# Substitutions in a minibinder against eIF-4F 25 kDa subunit

The target is the eIF-4F 25 kDa subunit of *Tetranychus urticae*.

Target sequence: MTDTDFKNPLNSKWKLWYLKPSKGGDWGANLVPVTTVGTVEDFWALINHIELPSNLAVGSDYSLFREEIKPMWEDKGNYNGGRWLMTFDKQARNKLDDSWLEVLLCLIGEAFDDESDQVCGAVVNVRSRMTKISIWTSSCEDKAANRKIGKIIKSKTGYPDKMFFERHRDTAERGSKGIPPWDELE

Starting binder: ETYPEFLLKRGNKLFKSLNKQLPELDKEKDVDYAADFVHDQIVQLKDARHIMKEISPTFNPEQQKEYKKIIKRIEEFLGILYRKQEEIERRR

The two are predicted to dock like this:
Amino acid sequence: MTDTDFKNPLNSKWKLWYLKPSKGGDWGANLVPVTTVGTVEDFWALINHIELPSNLAVGSDYSLFREEIKPMWEDKGNYNGGRWLMTFDKQARNKLDDSWLEVLLCLIGEAFDDESDQVCGAVVNVRSRMTKISIWTSSCEDKAANRKIGKIIKSKTGYPDKMFFERHRDTAERGSKGIPPWDELE
Amino acid sequence: ETYPEFLLKRGNKLFKSLNKQLPELDKEKDVDYAADFVHDQIVQLKDARHIMKEISPTFNPEQQKEYKKIIKRIEEFLGILYRKQEEIERRR
């Protein structure tokens, strides 16, 4: 057997989703599944085939989530959870693509030790004002697990600013202004 | 609370939140913020509608009727939000 016949399995299967920018009058789904990867080789083939976040149209998302979890906070795997949030304005745009890749490597590599089971996936939101990278976890009440996850992401990405953890139920309710975050990391 | 109960409550909370926030959006001078907000609300409503349509057939008939009411209400808000999106794009 040659090396080209063997693929290195991931611990879990991960599905990539793409969110199309919304357009007036389009009642169809914006969020579409792209593919599922279960090996290191298939992951890199996918990454090398798709656009970088910095090249996506405003209003687009990429989401990489465990195969059984949809990247919607109402999903059974997400609704009690929340997200660590990183933001990238114009000055930080040169860090966007590398940070996104580092987050994806943490997901597929299960970089969060025992707490990896609580990681649902990650989202990059490309928007008019700024771009966001989020790591979604399954239980907002498990602050110790979420802090460990957040510390590892902050370290791996070199993210320089305070990170905020938001419960999904709070994010949906407020439109982002005026509600304090559920937790934070320096 | 059960997952079906959560989803029903979720729909009503979305509507309450939008009714509070849409008037504040009309006052917003940051056009990019307003555009992102409307876009994100449209996506959020579509996500809720998708999940509700997918899973409601597995629930009891009374819950199914309630989901249909919420889905119809979601579609009404989507119409409002698409009109807001057009208005905002004209300001850009």

All structures and binding changes here are computational predictions, not experimental observations.

## R10E

Q: Does R10E leave the starting binder's predicted affinity intact?

A: No, it drops sharply, and the mutant cannot be placed reliably on the target. R10, in the binder's first helix, packs against target W73 and E74 and forms a salt bridge with E74. Glutamate probably turns that attraction into repulsion. The starting binder remains the reference, the best design so far, on which each mutant is built.

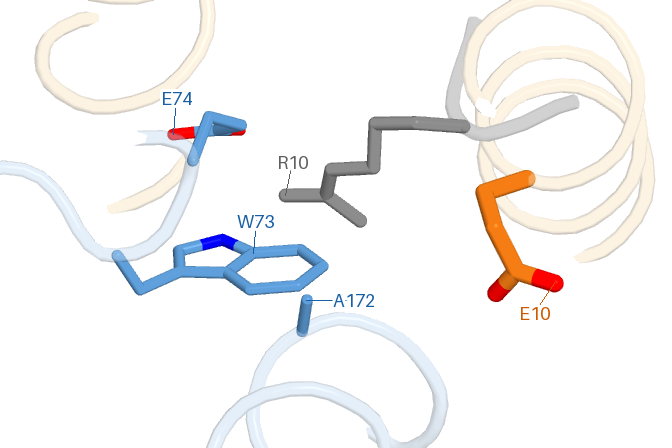
R10E overlaid on the reference pose near target W73, E74 and A172, with the old side chain gray, the new one orange and target residues blue. Each close-up shows one of several predicted models, with close polar atoms joined by dashes; the discussion ignores those that don't recur across predictions.

## E54L

Q: Is E54L predicted to improve on the reference?

A: No, it is a large step backward, with no trustworthy binding pose. E54, in the binder's second helix, forms a salt bridge with target K70. Leucine has no charge to offer the lysine, which likely explains the loss.

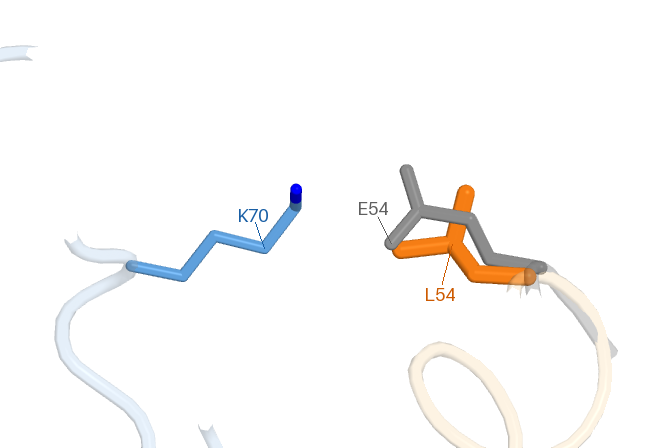
E54L overlaid on the reference pose beside target K70.

## D36L/D47V

Q: Only mutants predicted to bind better are worth making. Does D36L/D47V qualify?

A: It doesn't; predicted binding falls steeply and the pose is uncertain. In the second helix, D36 packs against target R127 and S128 and hydrogen-bonds to the S128 side chain and the S128 and R129 backbone. D47 rests on target M72. Leucine's side chain cannot make hydrogen bonds, so it is a suspect, but valine may share the blame.

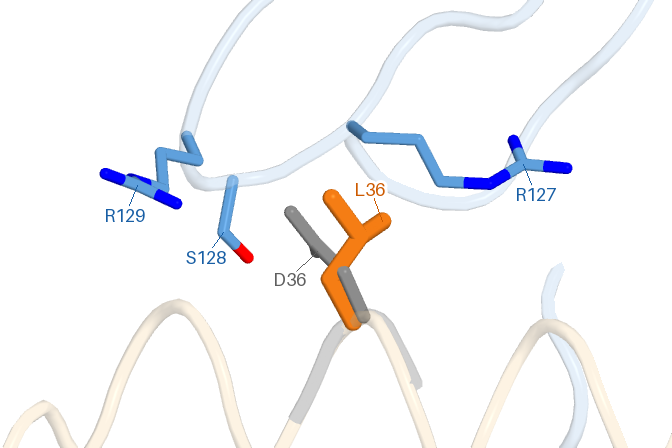
D36L overlaid on the reference pose near target R127, S128 and R129.

## D40Q

Q: True or false: D40Q is predicted to favor binding.

A: False; it is expected to disfavor binding strongly, and no reliable pose emerges. D40, a helical turn beyond D36, forms a salt bridge with target R127. Glutamine is polar but neutral and longer, suggesting that this site needs aspartate's charge, its shorter reach, or both.

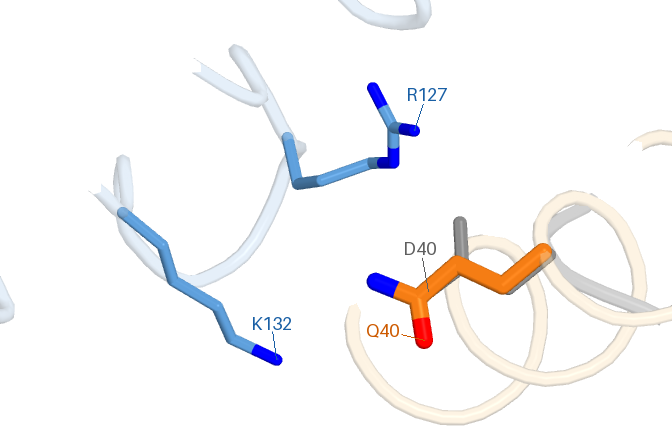
D40Q overlaid on the reference pose near target R127 and K132.

## E54Q

Q: Is E54Q a stronger binder in the prediction?

A: No, it is far weaker and lacks a dependable pose. Glutamine nearly matches glutamate in shape and can still hydrogen-bond, but cannot form the salt bridge to target K70. Together with E54L, this points to negative charge as the requirement.

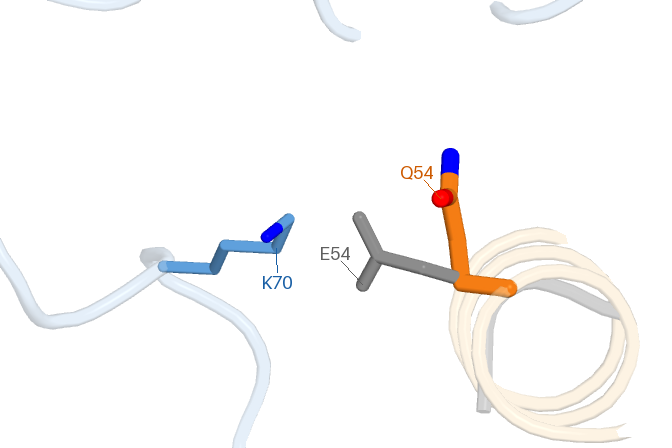
E54Q overlaid on the reference pose beside target K70.

## S17N

Q: What is the predicted net effect of S17N on binding?

A: Essentially none, so the reference stays. Like serine, this first-helix asparagine packs against target E173 and hydrogen-bonds to its backbone, so either small polar residue seems to serve. Elsewhere, binder H39 gains contacts with target S22 and R127, while binder Q21 loses its hydrogen bond to target G175 and binder R10 its packing on target E74.

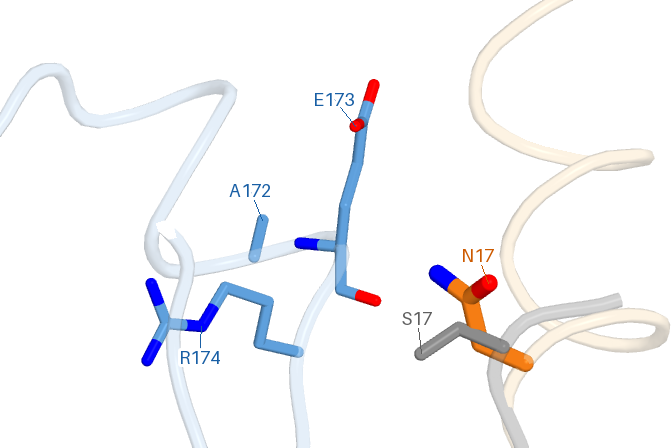
S17N near target A172, E173 and R174.

## R10G

Q: Does the computed affinity survive R10G?

A: No, it falls a long way, and the pose is unresolved. Glycine introduces no opposing charge, but has no side chain to meet target W73 and E74, and it can destabilize a helix. Avoiding repulsion is apparently not enough here.

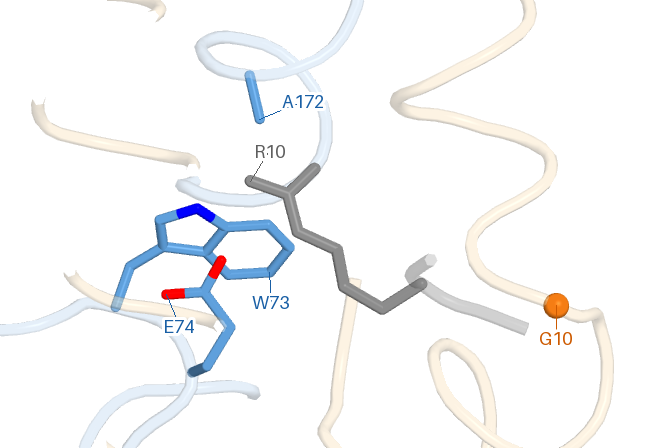
R10G overlaid on the reference pose near target W73, E74 and A172.

## R10N/S17Y

Q: Would R10N/S17Y be expected to improve on the reference?

A: No, it is a major setback, without a credible pose. Asparagine lacks the length and charge that R10 brings to target W73 and E74, and tyrosine puts a bulky ring where S17 meets target E173. The earlier R10 mutants implicate R10N, though tyrosine's effect cannot be separated out.

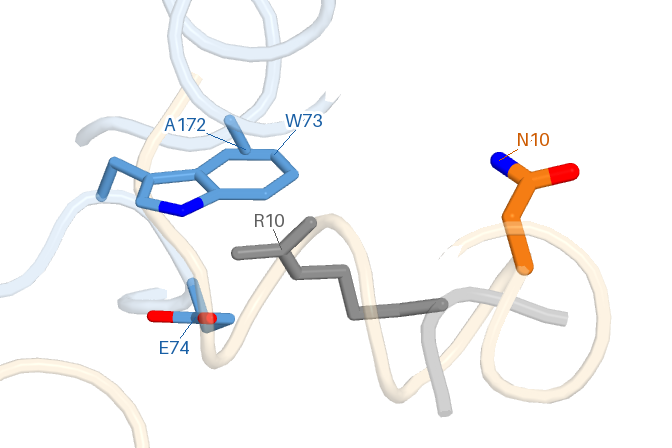
R10N overlaid on the reference pose near target W73, E74 and A172.

## F6Y/D47N

Q: With budget only for predicted improvements, does F6Y/D47N qualify?

A: It qualifies; predicted binding rises greatly, and this mutant becomes the reference. In the first helix, Y6 keeps phenylalanine's packing on target Y79 but loses target W73, which binder Q44 now touches. N47 rests on target M72, as aspartate did. Binder H39 gains packing on target R127 and hydrogen-bonds to the side chain of target S22 instead of its backbone. Binder S17 loses its hydrogen bond to target E173, and binder R10 its packing on target E74.

Removing a negative charge near the target's hydrophobic M72 and acidic E74 may help, but neither substitution is tested alone.

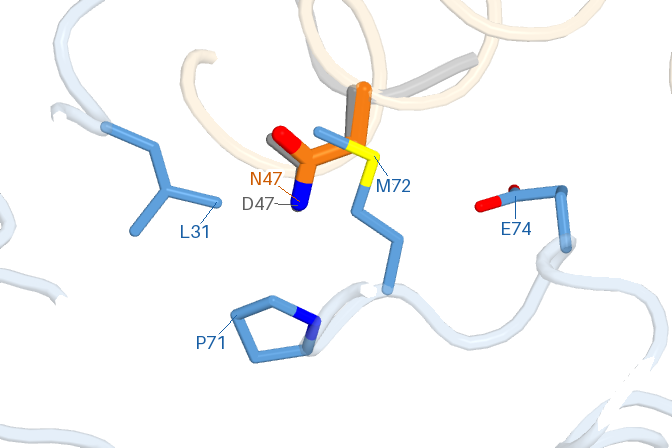
D47N near target L31, P71, M72 and E74.

## R90K

Q: True or false: relative to the reference, R90K is predicted to favor binding.

A: True, and it is carried forward. Neither arginine nor lysine at this third-helix position makes lasting contact with the target, and both are positively charged. The contacts do not explain the gain.

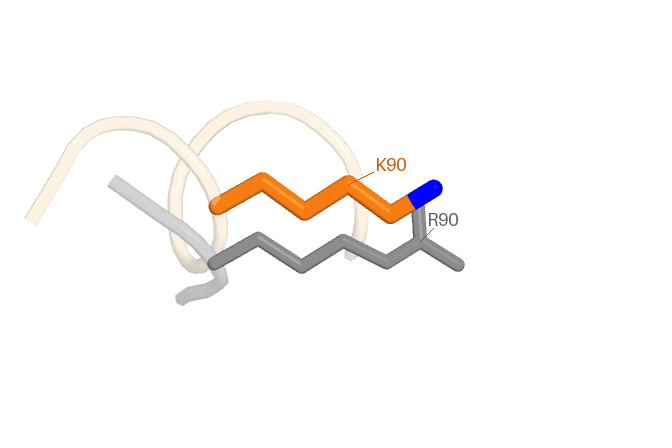
R90K, with no target residue close enough to draw.

## Q44A

Q: Is Q44A predicted to be a stronger binder?

A: No, it is expected to bind about as well, and the reference is unchanged. In the reference, second-helix Q44 packs on target W73 and hydrogen-bonds to target E74. Alanine keeps only the packing, so the hydrogen bond appears dispensable.

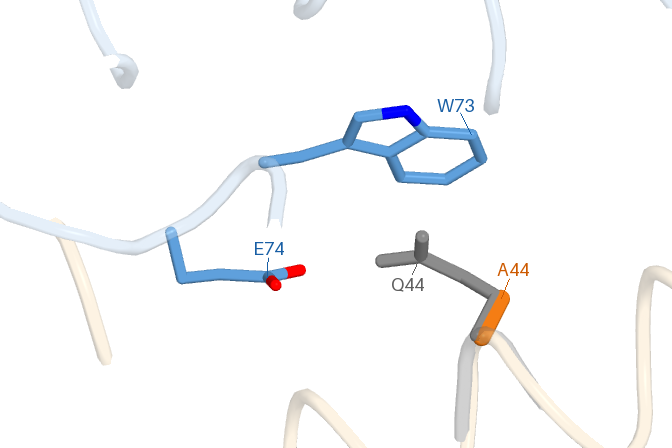
Q44A near target W73 and E74.

## Y82I

Q: What net change in binding is computed for Y82I?

A: A net loss, so it is set aside. Third-helix Y82 lies against target loop residues G24 and D26 and hydrogen-bonds to the D26 backbone. Isoleucine packs on G24, G25 and W27 but gives up D26. Binder Q85 and E86 gain contacts with the same loop, while binder H39 loses target R127. The extra packing seemingly cannot replace tyrosine's ring and hydrogen bond.

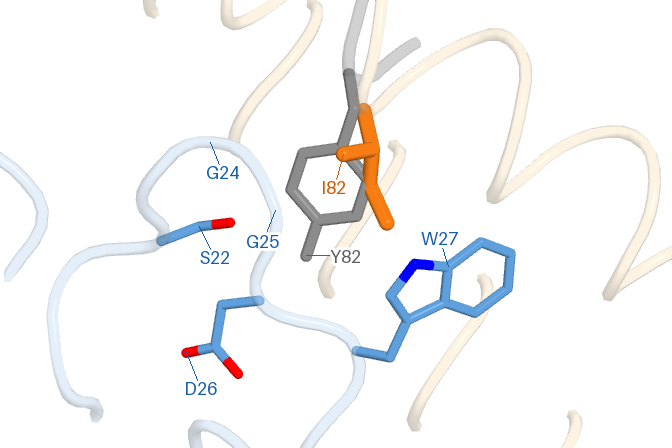
Y82I near target S22, G24, G25, D26 and W27.

## I55E

Q: Does I55E leave the predicted affinity unchanged?

A: No, it actually increases, making this mutant the new reference. I55, in the second helix, has no persistent target contact. Glutamate just grazes target K76, and binder Y6 gains packing on target E74. Attraction to the lysine is plausible, but so slight a contact leaves the explanation tentative.

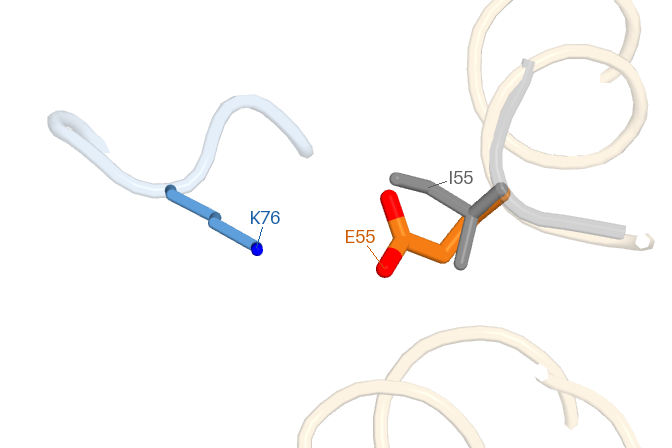
I55E near target K76.

## Q44N/Y67F

Q: Is Q44N/Y67F predicted to be an improvement on the reference?

A: No, it is roughly equal and is not kept. Asparagine packs on target W73 as glutamine does, consistent with the tolerance seen in Q44A. Position 67, in the binder's third helix, makes no sustained target contact with either aromatic residue.

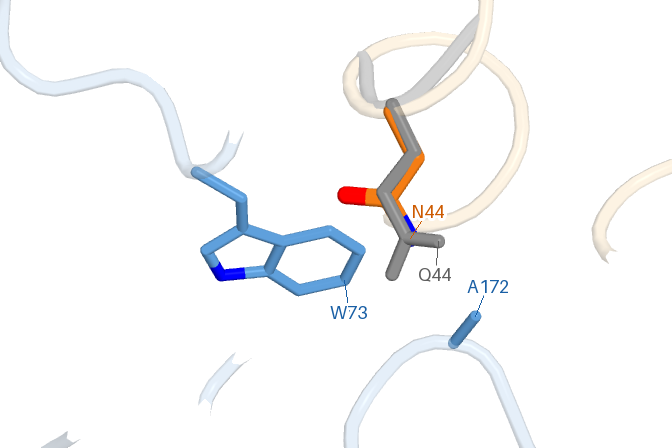
Q44N near target W73 and A172.

## D36W/K46W

Q: If only a predicted gain justifies the cost, does D36W/K46W qualify?

A: It doesn't; predicted binding drops heavily, and the reference stands. D36 hydrogen-bonds to target S128 and R129. K46, also in the second helix, hydrogen-bonds to target N30 and the D26 and G28 backbone, and packs on W27 and G28. In the mutant, W36 touches only target R174 and W46 only target G28.

The binder shifts, gaining contacts with target D75 and W27 but losing its D30 salt bridge to target R129, its L7 packing on target E74 and its R10 packing on target W73. The bulky rings probably disrupt the polar networks, though their separate effects are unknown.

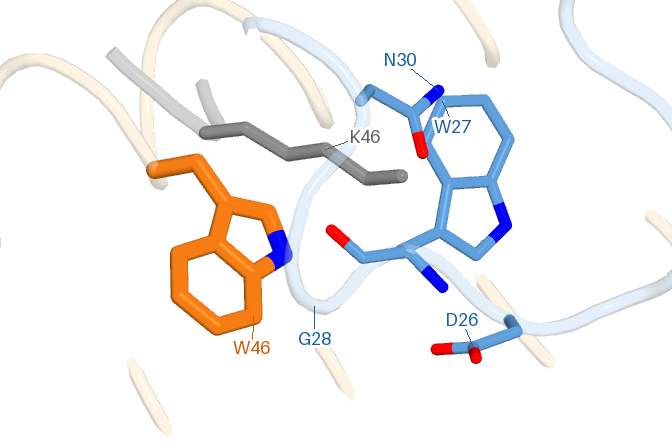
K46W near target D26, W27, G28 and N30.

## The resulting design

The best design overall carries F6Y/D47N/I55E/R90K. It is predicted to bind far better than the starting binder, with a confidently modelled interface.

Final binder: ETYPEYLLKRGNKLFKSLNKQLPELDKEKDVDYAADFVHDQIVQLKNARHIMKEESPTFNPEQQKEYKKIIKRIEEFLGILYRKQEEIEKRR

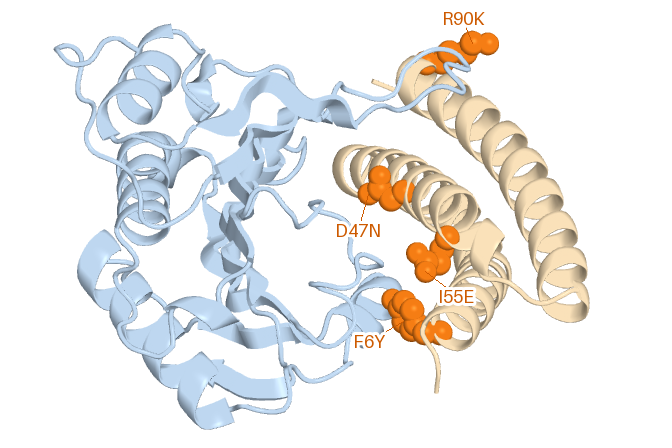
The final complex, with the target pale blue, the binder pale orange and side chains that differ from the start as orange spheres.

## What the predictions favor

The predictions chiefly favor matched charges: binder R10 against target W73 and E74, binder D40 against target R127, and binder E54 against target K70. Every replacement tried at these positions fares much worse, even the neutral amides.

They also favor side chains that hydrogen-bond to the target's loops. Binder Y82 suits target D26 better than isoleucine does. Binder D36, at target S128 and R129, and binder K46, at target D26, G28 and N30, look worth keeping, although the evidence comes only from double mutants.

Binder Y6 by target Y79 and neutral N47 on target M72 are favored as a pair. Glutamate at binder position 55 and lysine at 90 help for less certain reasons. Position 17 accepts serine or asparagine, and position 44 glutamine, alanine or asparagine. Avoid neutralizing or reversing the key charges, and avoid trading hydrogen-bonding side chains at the target's loops for hydrophobic bulk.